The surface this nanobody covers is a largely hydrophobic patch of strands and loops on a Rieske domain-containing protein from an unclassified Caldivirga. Every structure and effect described here is a prediction, with no binding measurements behind it.

Target: MWIAILSSREVKRGRPYRVQRMGEDMVFWRDGDGKIMALRNYCPHRQALLSQGKVVNGLIQCPYHGFEFDGAGNVVHVPAMGRSQKPPSYLKAKSYTLYEQYGIVWMWYGPGQPEAPPKFFDDLKEGIL

Starting nanobody: QVQLQESGGGLVQAGGSLRLSCAASGSTFGINAMGWYRQAPGKEREFVAGIFTYDITAYADSVKGRFTISRDNDTVYLQMNSLKPEDTAVYYCAAFRWDSSKGRIAPSYWGQGTQVTVSS

Here is the predicted structure of the unmutated complex.
Amino acid sequence: MWIAILSSREVKRGRPYRVQRMGEDMVFWRDGDGKIMALRNYCPHRQALLSQGKVVNGLIQCPYHGFEFDGAGNVVHVPAMGRSQKPPSYLKAKSYTLYEQYGIVWMWYGPGQPEAPPKFFDDLKEGIL
Amino acid sequence: QVQLQESGGGLVQAGGSLRLSCAASGSTFGINAMGWYRQAPGKEREFVAGIFTYDITAYADSVKGRFTISRDNDTVYLQMNSLKPEDTAVYYCAAFRWDSSKGRIAPSYWGQGTQVTVSS
């Protein structure tokens, strides 16, 4: 199901935002285009809190070894390894399915695939003036 | 089944205030969000304000800073301040429930509406 998890204004550009809701410890941030992103708040390498890291070029950087994650939870850069080295592919952080509209960040919670995002305006037109 | 009962509408001068109430009764289990919509003559019904999980609120741009939605148990309120003639409409309370037949949360219940008229 889709659940309202945050007001959009709570997540600023350029810094991580920690959220503990629905029994999940999560970190939210915005990428370079301002798109909302979220991961479970634990770096898969050593369980450091990602919320204590930084936002670097639209990625979230773990505070312990500087692993940089995209919104899908992939490690895409490790500053200490130099740019020619491939990051460890086995390190993947848990990501979430998000939708942002109406000043609200919506999160898909539970098993299965989301059928549609919340449709407050669209549903008004079905069978009503 | 859920019944929604609006109250608090009426006639008010521009710059004035009104407080709408919407009491939900009946089988209210599984209602995930409540909100207010309005429809002026000749226009489509439009979203005004909603209150969701964690008391997260949302407002249409046309009412931000003037209207405040709040909740107390199964009653939702809309405080309308600094009213303008363009706020004149029938205001409808709506409730959203998980619709297992559609596999989504949908506007499942509507009130009968309450008229708000703002004179200049």

Residues are numbered sequentially along each chain, without an antibody numbering scheme. Each step mutates the best design so far, called the reference, and is compared with it.

## Step 1: I56V, T57S, F96W and I105T

In the binder's CDR2, I56 rests on target A4, I5, L6 and I104, while T57 grazes I104. In CDR3, F96 lies against target F120 and I105 brushes W2. Introduced together, these mutations are a large setback for predicted binding.

No reliable pose emerges, so the loss cannot be traced to any one mutation. The starting design remains the reference.

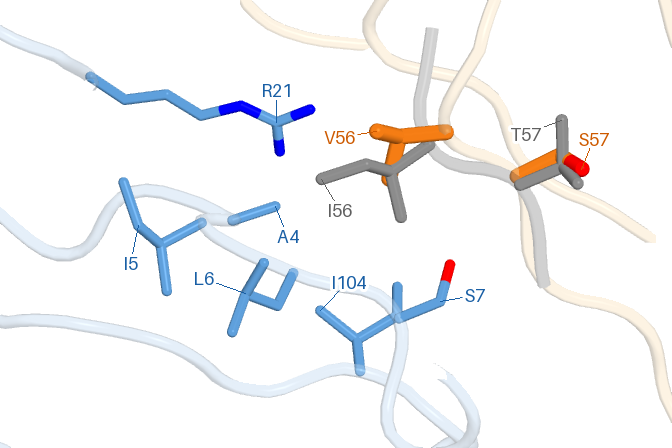
I56V and T57S laid onto the earlier pose near target A4, I5, L6 and I104, with old side chains gray, new ones orange and target residues blue. Throughout, dashed lines are the polar contacts of just the one model drawn; the description keeps to bonds found in a majority of the models.

## Step 2: T53E

Binder T53, in CDR2, leans on target I3 and hydrogen bonds to the backbone of A4. With T53E, the modelled interaction is essentially undisturbed.

Glutamate keeps both contacts, suggesting that this position has room for a longer, charged side chain. The reference stays the same.

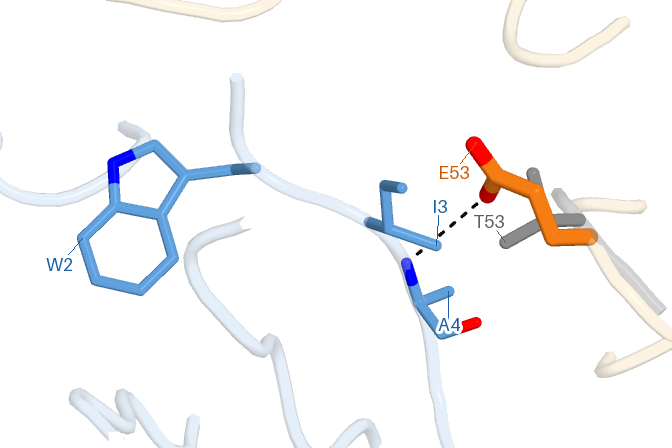
T53E beside target W2, I3 and A4.

## Step 3: A58L

The small CDR2 residue A58 sits against target I104. Owing to A58L, the predicted complex strengthens.

Leucine reaches target Y102 and F121, and binder W98 picks up target W108. The larger hydrophobic side chain probably fills space beside the aromatic rings that alanine leaves empty. This becomes the reference.

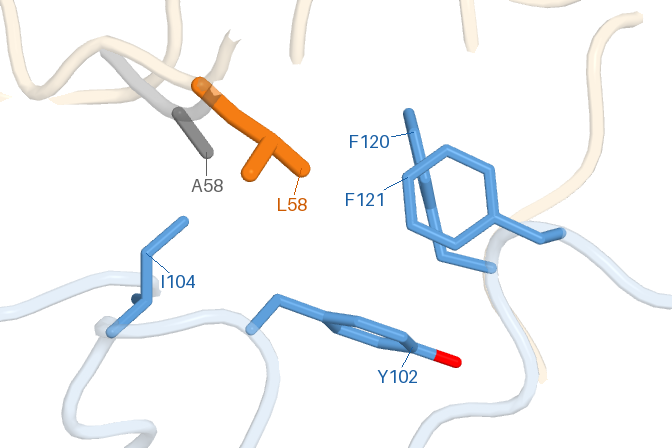
A58L among target Y102, I104, F120 and F121.

## Step 4: L58W, F96S, R104Q and P107N

Binder L58 contacts target Y102 and F121, and F96 contacts F120. In CDR3, R104 and P107 both touch target D123, the arginine through a salt bridge. This set is a major setback for computed binding.

The variant has no dependable pose. Crowding at 58, a lost ring and a lost charge are all possible causes, and the set is dropped.

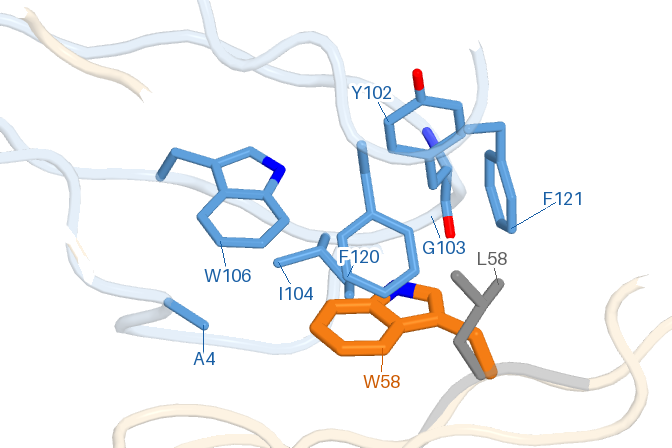
L58W laid onto the earlier pose near target Y102, I104, W106 and F121.

## Step 5: G103R and P107R

In the binder's CDR3, G103 skims target A116 and P107 rests on D123. Due to this pair, the predicted interaction is undermined.

The binder shifts. R103 makes a backbone-to-backbone hydrogen bond with target K119, while R107 only grazes L129. Binder W98 and I105 find new contacts, but T53 leaves target I3 and W98 leaves W108. Replacing both a glycine and a proline may reshape the loop. Neither mutation is kept.

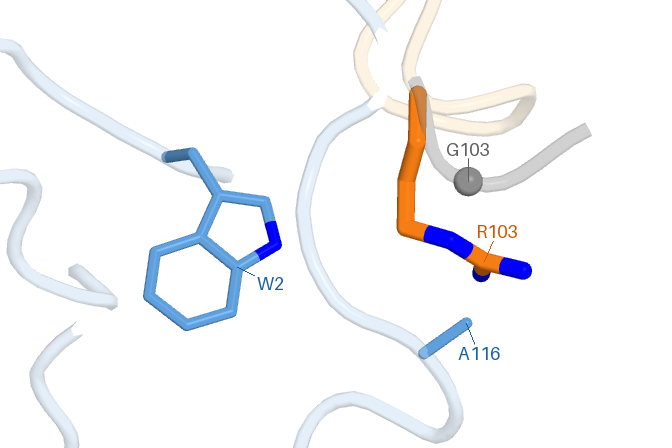
G103R with target W2 and A116.

## Step 6: Y54F

Binder Y54, in CDR2, lies against target I5, R21 and M22 and hydrogen bonds to the M22 backbone. After Y54F, the modelled complex holds about as well as before.

The pose shifts and the hydrogen bond goes, but the ring keeps its neighbors. It seems to matter more than the hydroxyl. The reference retains tyrosine.

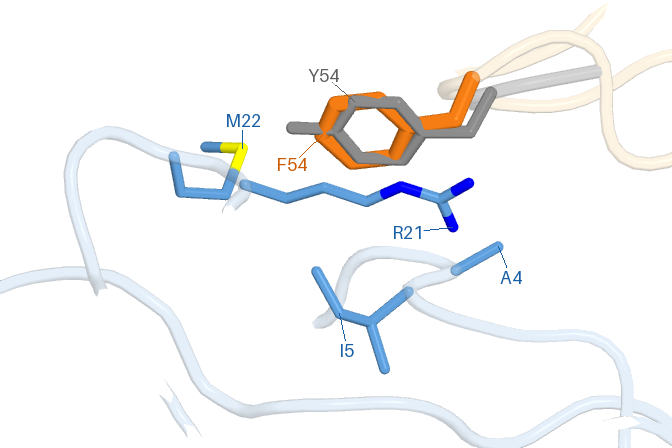
Y54F next to target I5, R21 and M22.

## Step 7: L58N

Binder L58 nestles against target Y102 and F121. Introduced into this binder, L58N is a large setback for predicted binding.

Asparagine makes only glancing contact with target Y102, I104 and F121. The binder moves, and its T53 loses the hydrogen bond to target A4. Since asparagine is close to leucine in size, polarity is the likely problem in this hydrophobic spot. Leucine stays.

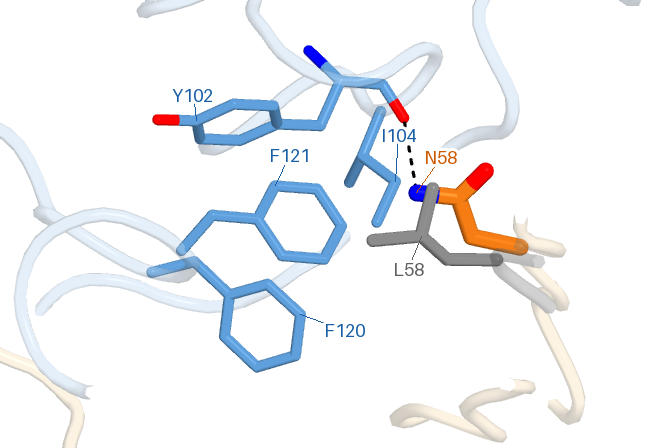
L58N among target Y102, I104, F120 and F121.

## Step 8: P107M

Binder P107 sits against target D123. Due to P107M, the computed interaction suffers.

Methionine finds no lasting partner, and the pose shifts. Binder W98 and S100 gain contacts, but in CDR2, F52, T53 and Y54 let go of target W106, I3 and M22, respectively. Proline's rigidity may help hold CDR3 in a shape that lets both loops sit well. It is retained.

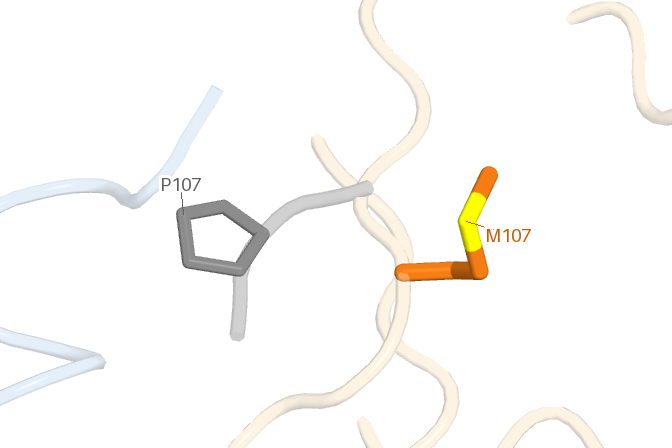
P107M with the old binder laid onto the new pose and no target residue close enough to draw.

## Step 9: I56L, L58I, R97E and K102R

Binder I56 covers target A4, I5, L6 and I104, and L58 meets Y102 and F121. In CDR3, R97 and K102 have no consistent target contact. Owing to these mutations, the complex is predicted to strengthen.

L56 adds target S7, and I58 settles on Y102 and I104, while binder F52 loses I104. E97 and R102 still make no stable contact. A better CDR2 fit is plausible, though this step cannot divide the credit. All four mutations enter the reference.

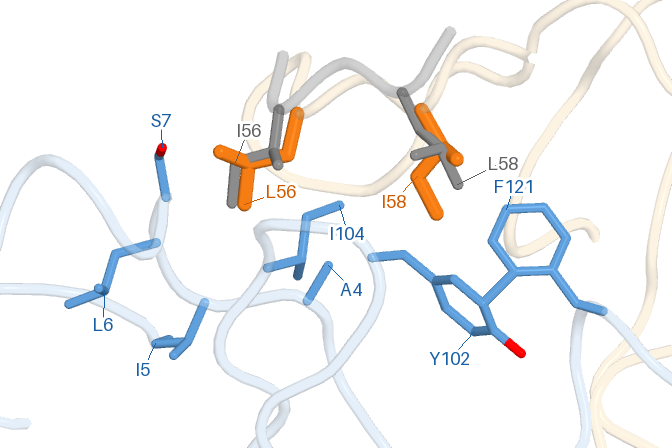
I56L and L58I with target A4 through S7, Y102, I104 and F121.

## Step 10: L56I

Binder L56 spans target A4 through S7 and I104. Restoring isoleucine on its own is a setback for modelled binding.

Isoleucine touches the same residues, and binder F52 regains target I104, so the contacts do not explain the loss. Leucine, which branches farther from the backbone, may simply fit better. It stays, and probably contributed to the gain in step 9.

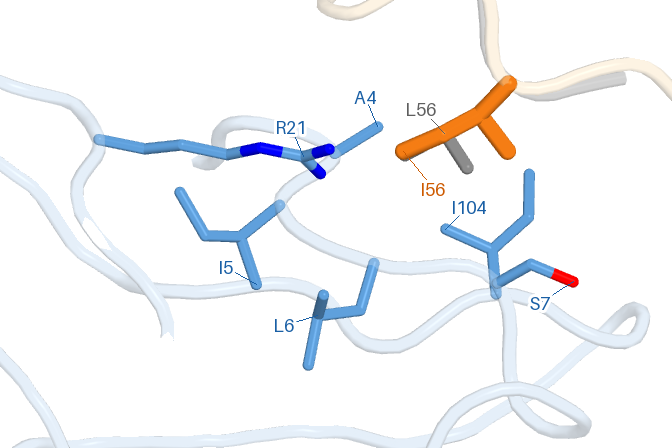
L56I against target A4 through S7, R21 and I104.

## Step 11: Y54F, L56I, I58A and A106S

Binder Y54 contacts target I5, R21 and M22, L56 lies along A4 through S7, and I58 rests on Y102 and I104. In CDR3, A106 brushes target D123. Due to this combination, the predicted interaction is severely undermined.

F54 loses the hydrogen bond to target M22, I56 loses S7, A58 hardly reaches its neighbors, and S106 drifts out of contact. Binder F52 gains target A4 and I104. Earlier single mutations point toward 56 and 58 as the likely trouble. The reference stands.

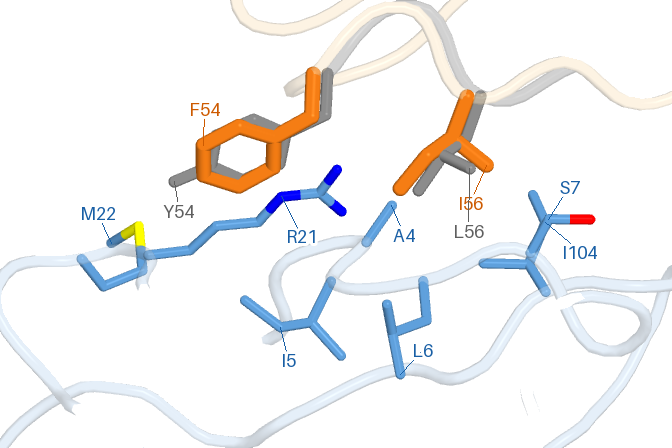
L56I and Y54F near target A4 through S7, R21 and M22.

## Step 12: L56I, I58A, W98F and I105E

Binder L56 and I58 together cover target A4 through S7, Y102 and I104. In CDR3, W98 touches target M1, W2 and W108, and I105 touches F120. Owing to these changes, the computed complex weakens sharply.

In a shifted pose, I56 loses target S7, A58 disengages, F98 keeps only M1, and E105 just grazes K119. Binder F52 gains contacts while Y54 loses target I5. Thinner hydrophobic packing across both loops is a likely cause, and nothing is carried forward.

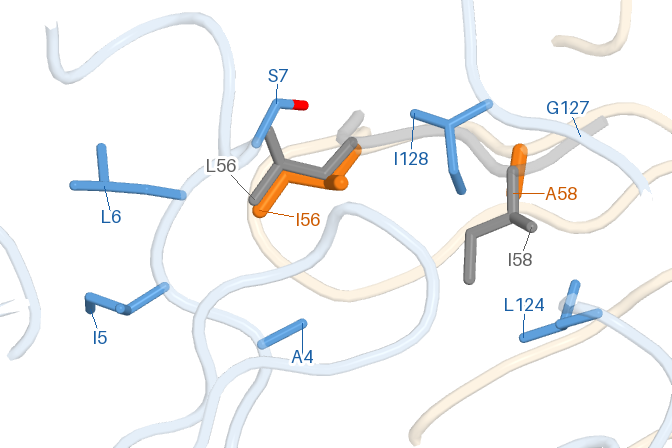
L56I and I58A with target A4 through S7, L124 and I128.

## Step 13: T53E and F96D

Binder T53 touches target I3 and bonds to the A4 backbone, while F96 by now has no persistent target contact. Introduced into this binder, the pair is an improvement for predicted binding.

The pose shifts. E53 keeps threonine's contacts and also presses on target A4, while D96 meets target F121 and hydrogen bonds to its backbone. Binder F47, Y54 and W98 give up some packing. T53E was neutral in an earlier design, which hints that D96 drives the gain, but it is not tested alone. Both join the reference.

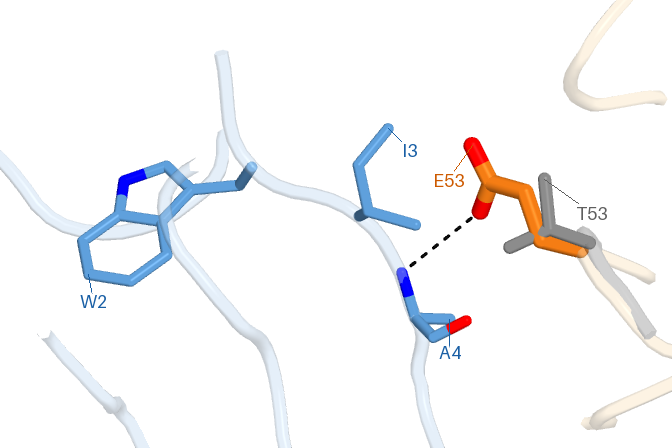
T53E alongside target W2, I3 and A4.

## Step 14: A33F and Y54G

Binder A33, in CDR1, sits on target F121. Y54 lies against target I5 and R21 and bonds to the M22 backbone. Due to these mutations, the modelled interaction is badly undermined.

The binder adopts a different pose, with F33 on target A80 and G54 out of contact. Added bulk may crowd target F121, and glycine removes a likely anchor, so either could be responsible. Both are discarded.

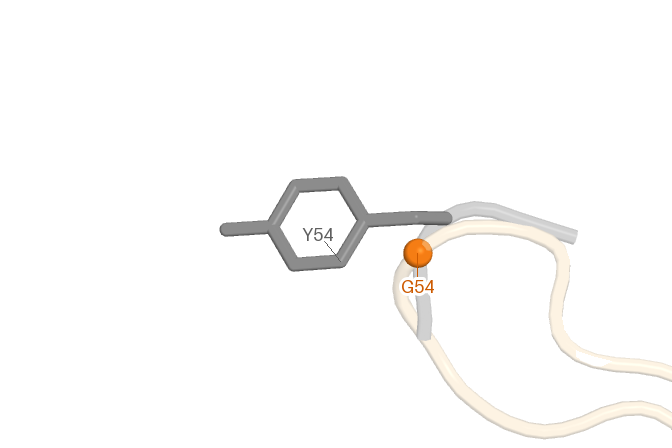
Y54G with the old binder laid onto the new pose and no target residue within drawing range.

## Step 15: S108N

Binder S108, in CDR3, fits against target F121 and D122, hydrogen bonding to D122 through both backbone and side chain. Owing to S108N, the predicted complex weakens.

Asparagine holds none of these contacts, and the pose shifts. Although also polar, it is probably too long for the close geometry that serine allows. Serine remains.

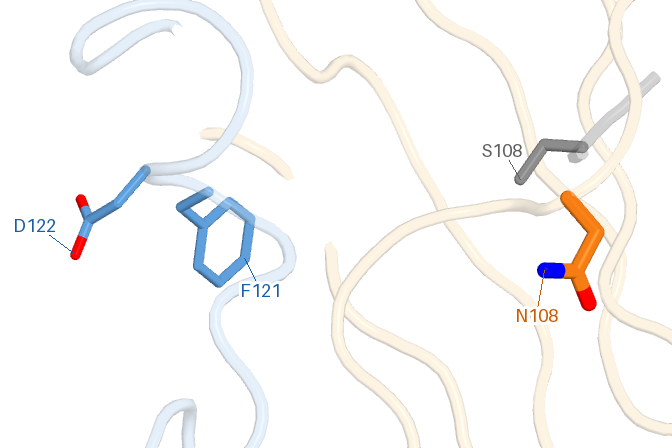
S108N near target F121 and D122.

## Step 16: N32L, F52R, A94G and D96F

Binder N32, in CDR1, grazes target M1, and F52 lies among W106, F120 and F121. A94 and D96 both touch target F121, with D96 bonding to its backbone. Together these mutations are a large setback for computed binding.

No trustworthy pose is found. A charged arginine among aromatic rings and the loss of aspartate's hydrogen bond are both suspects, though neither is isolated. The reference is unchanged.

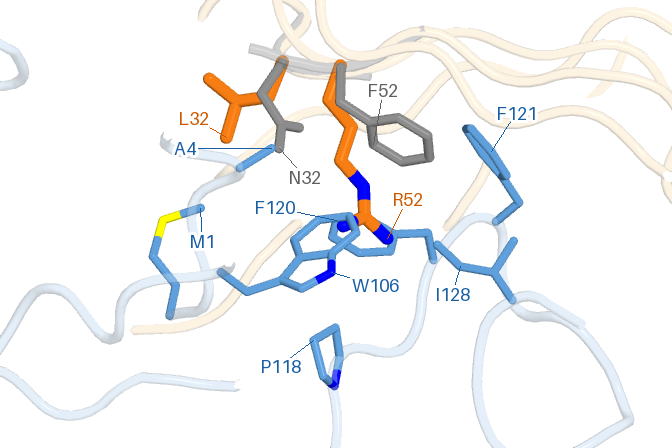
F52R and N32L laid onto the earlier pose near target M1, W106, F120 and F121.

## Step 17: D96Y and G103R

Binder D96 touches target F121 and bonds to its backbone, while G103 skims M1. With this pair, the predicted interaction is weakened.

The binder shifts and Y96 finds no stable partner. R103 gains a salt bridge to target E115 and a backbone hydrogen bond with K119, which apparently do not make up for what is lost. The pair is dropped.

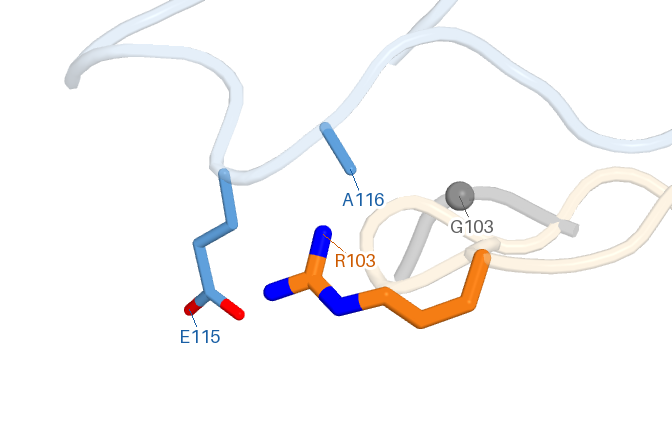
G103R near target E115 and A116, with the old binder laid onto the new pose.

## The resulting design

The best design overall comes from step 13 and carries T53E, I56L, A58I, F96D, R97E and K102R. It is predicted to bind far better than the start, with a confidently modelled interface.

Final nanobody: QVQLQESGGGLVQAGGSLRLSCAASGSTFGINAMGWYRQAPGKEREFVAGIFEYDLTIYADSVKGRFTISRDNDTVYLQMNSLKPEDTAVYYCAADEWDSSRGRIAPSYWGQGTQVTVSS

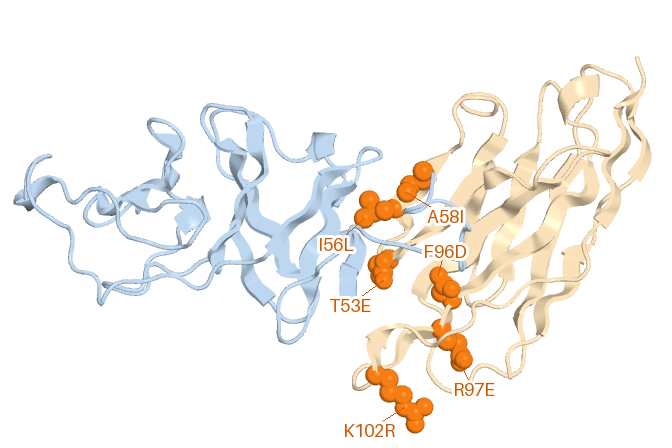
The final complex, with the target pale blue, the binder pale orange and side chains that differ from the start as orange spheres.

## What this target wants

The predictions favor hydrophobic CDR2 side chains over the target's strands. Leucine at binder 56 covers target A4 through S7 and I104, and isoleucine or leucine at 58 meets Y102 and its neighbors. Binder 54 suits an aromatic ring against target I5 and R21, while 53 accepts threonine or glutamate bonding to the A4 backbone.

Target F121 is the other focus, surrounded by binder A33, Y37, F52, A94 and W110. Here the models favor short polar partners too: aspartate at binder 96 for the F121 backbone, and serine at 108 for target D122, which also forms a salt bridge with binder R104.

The predictions argue against alanine or asparagine at binder 58, isoleucine at 56, asparagine at 108 and replacing P107. Arginine at 103, aromatics in place of D96, and changes to A33 or F52 also call for caution, though they fare poorly only in combinations where the blame cannot be assigned.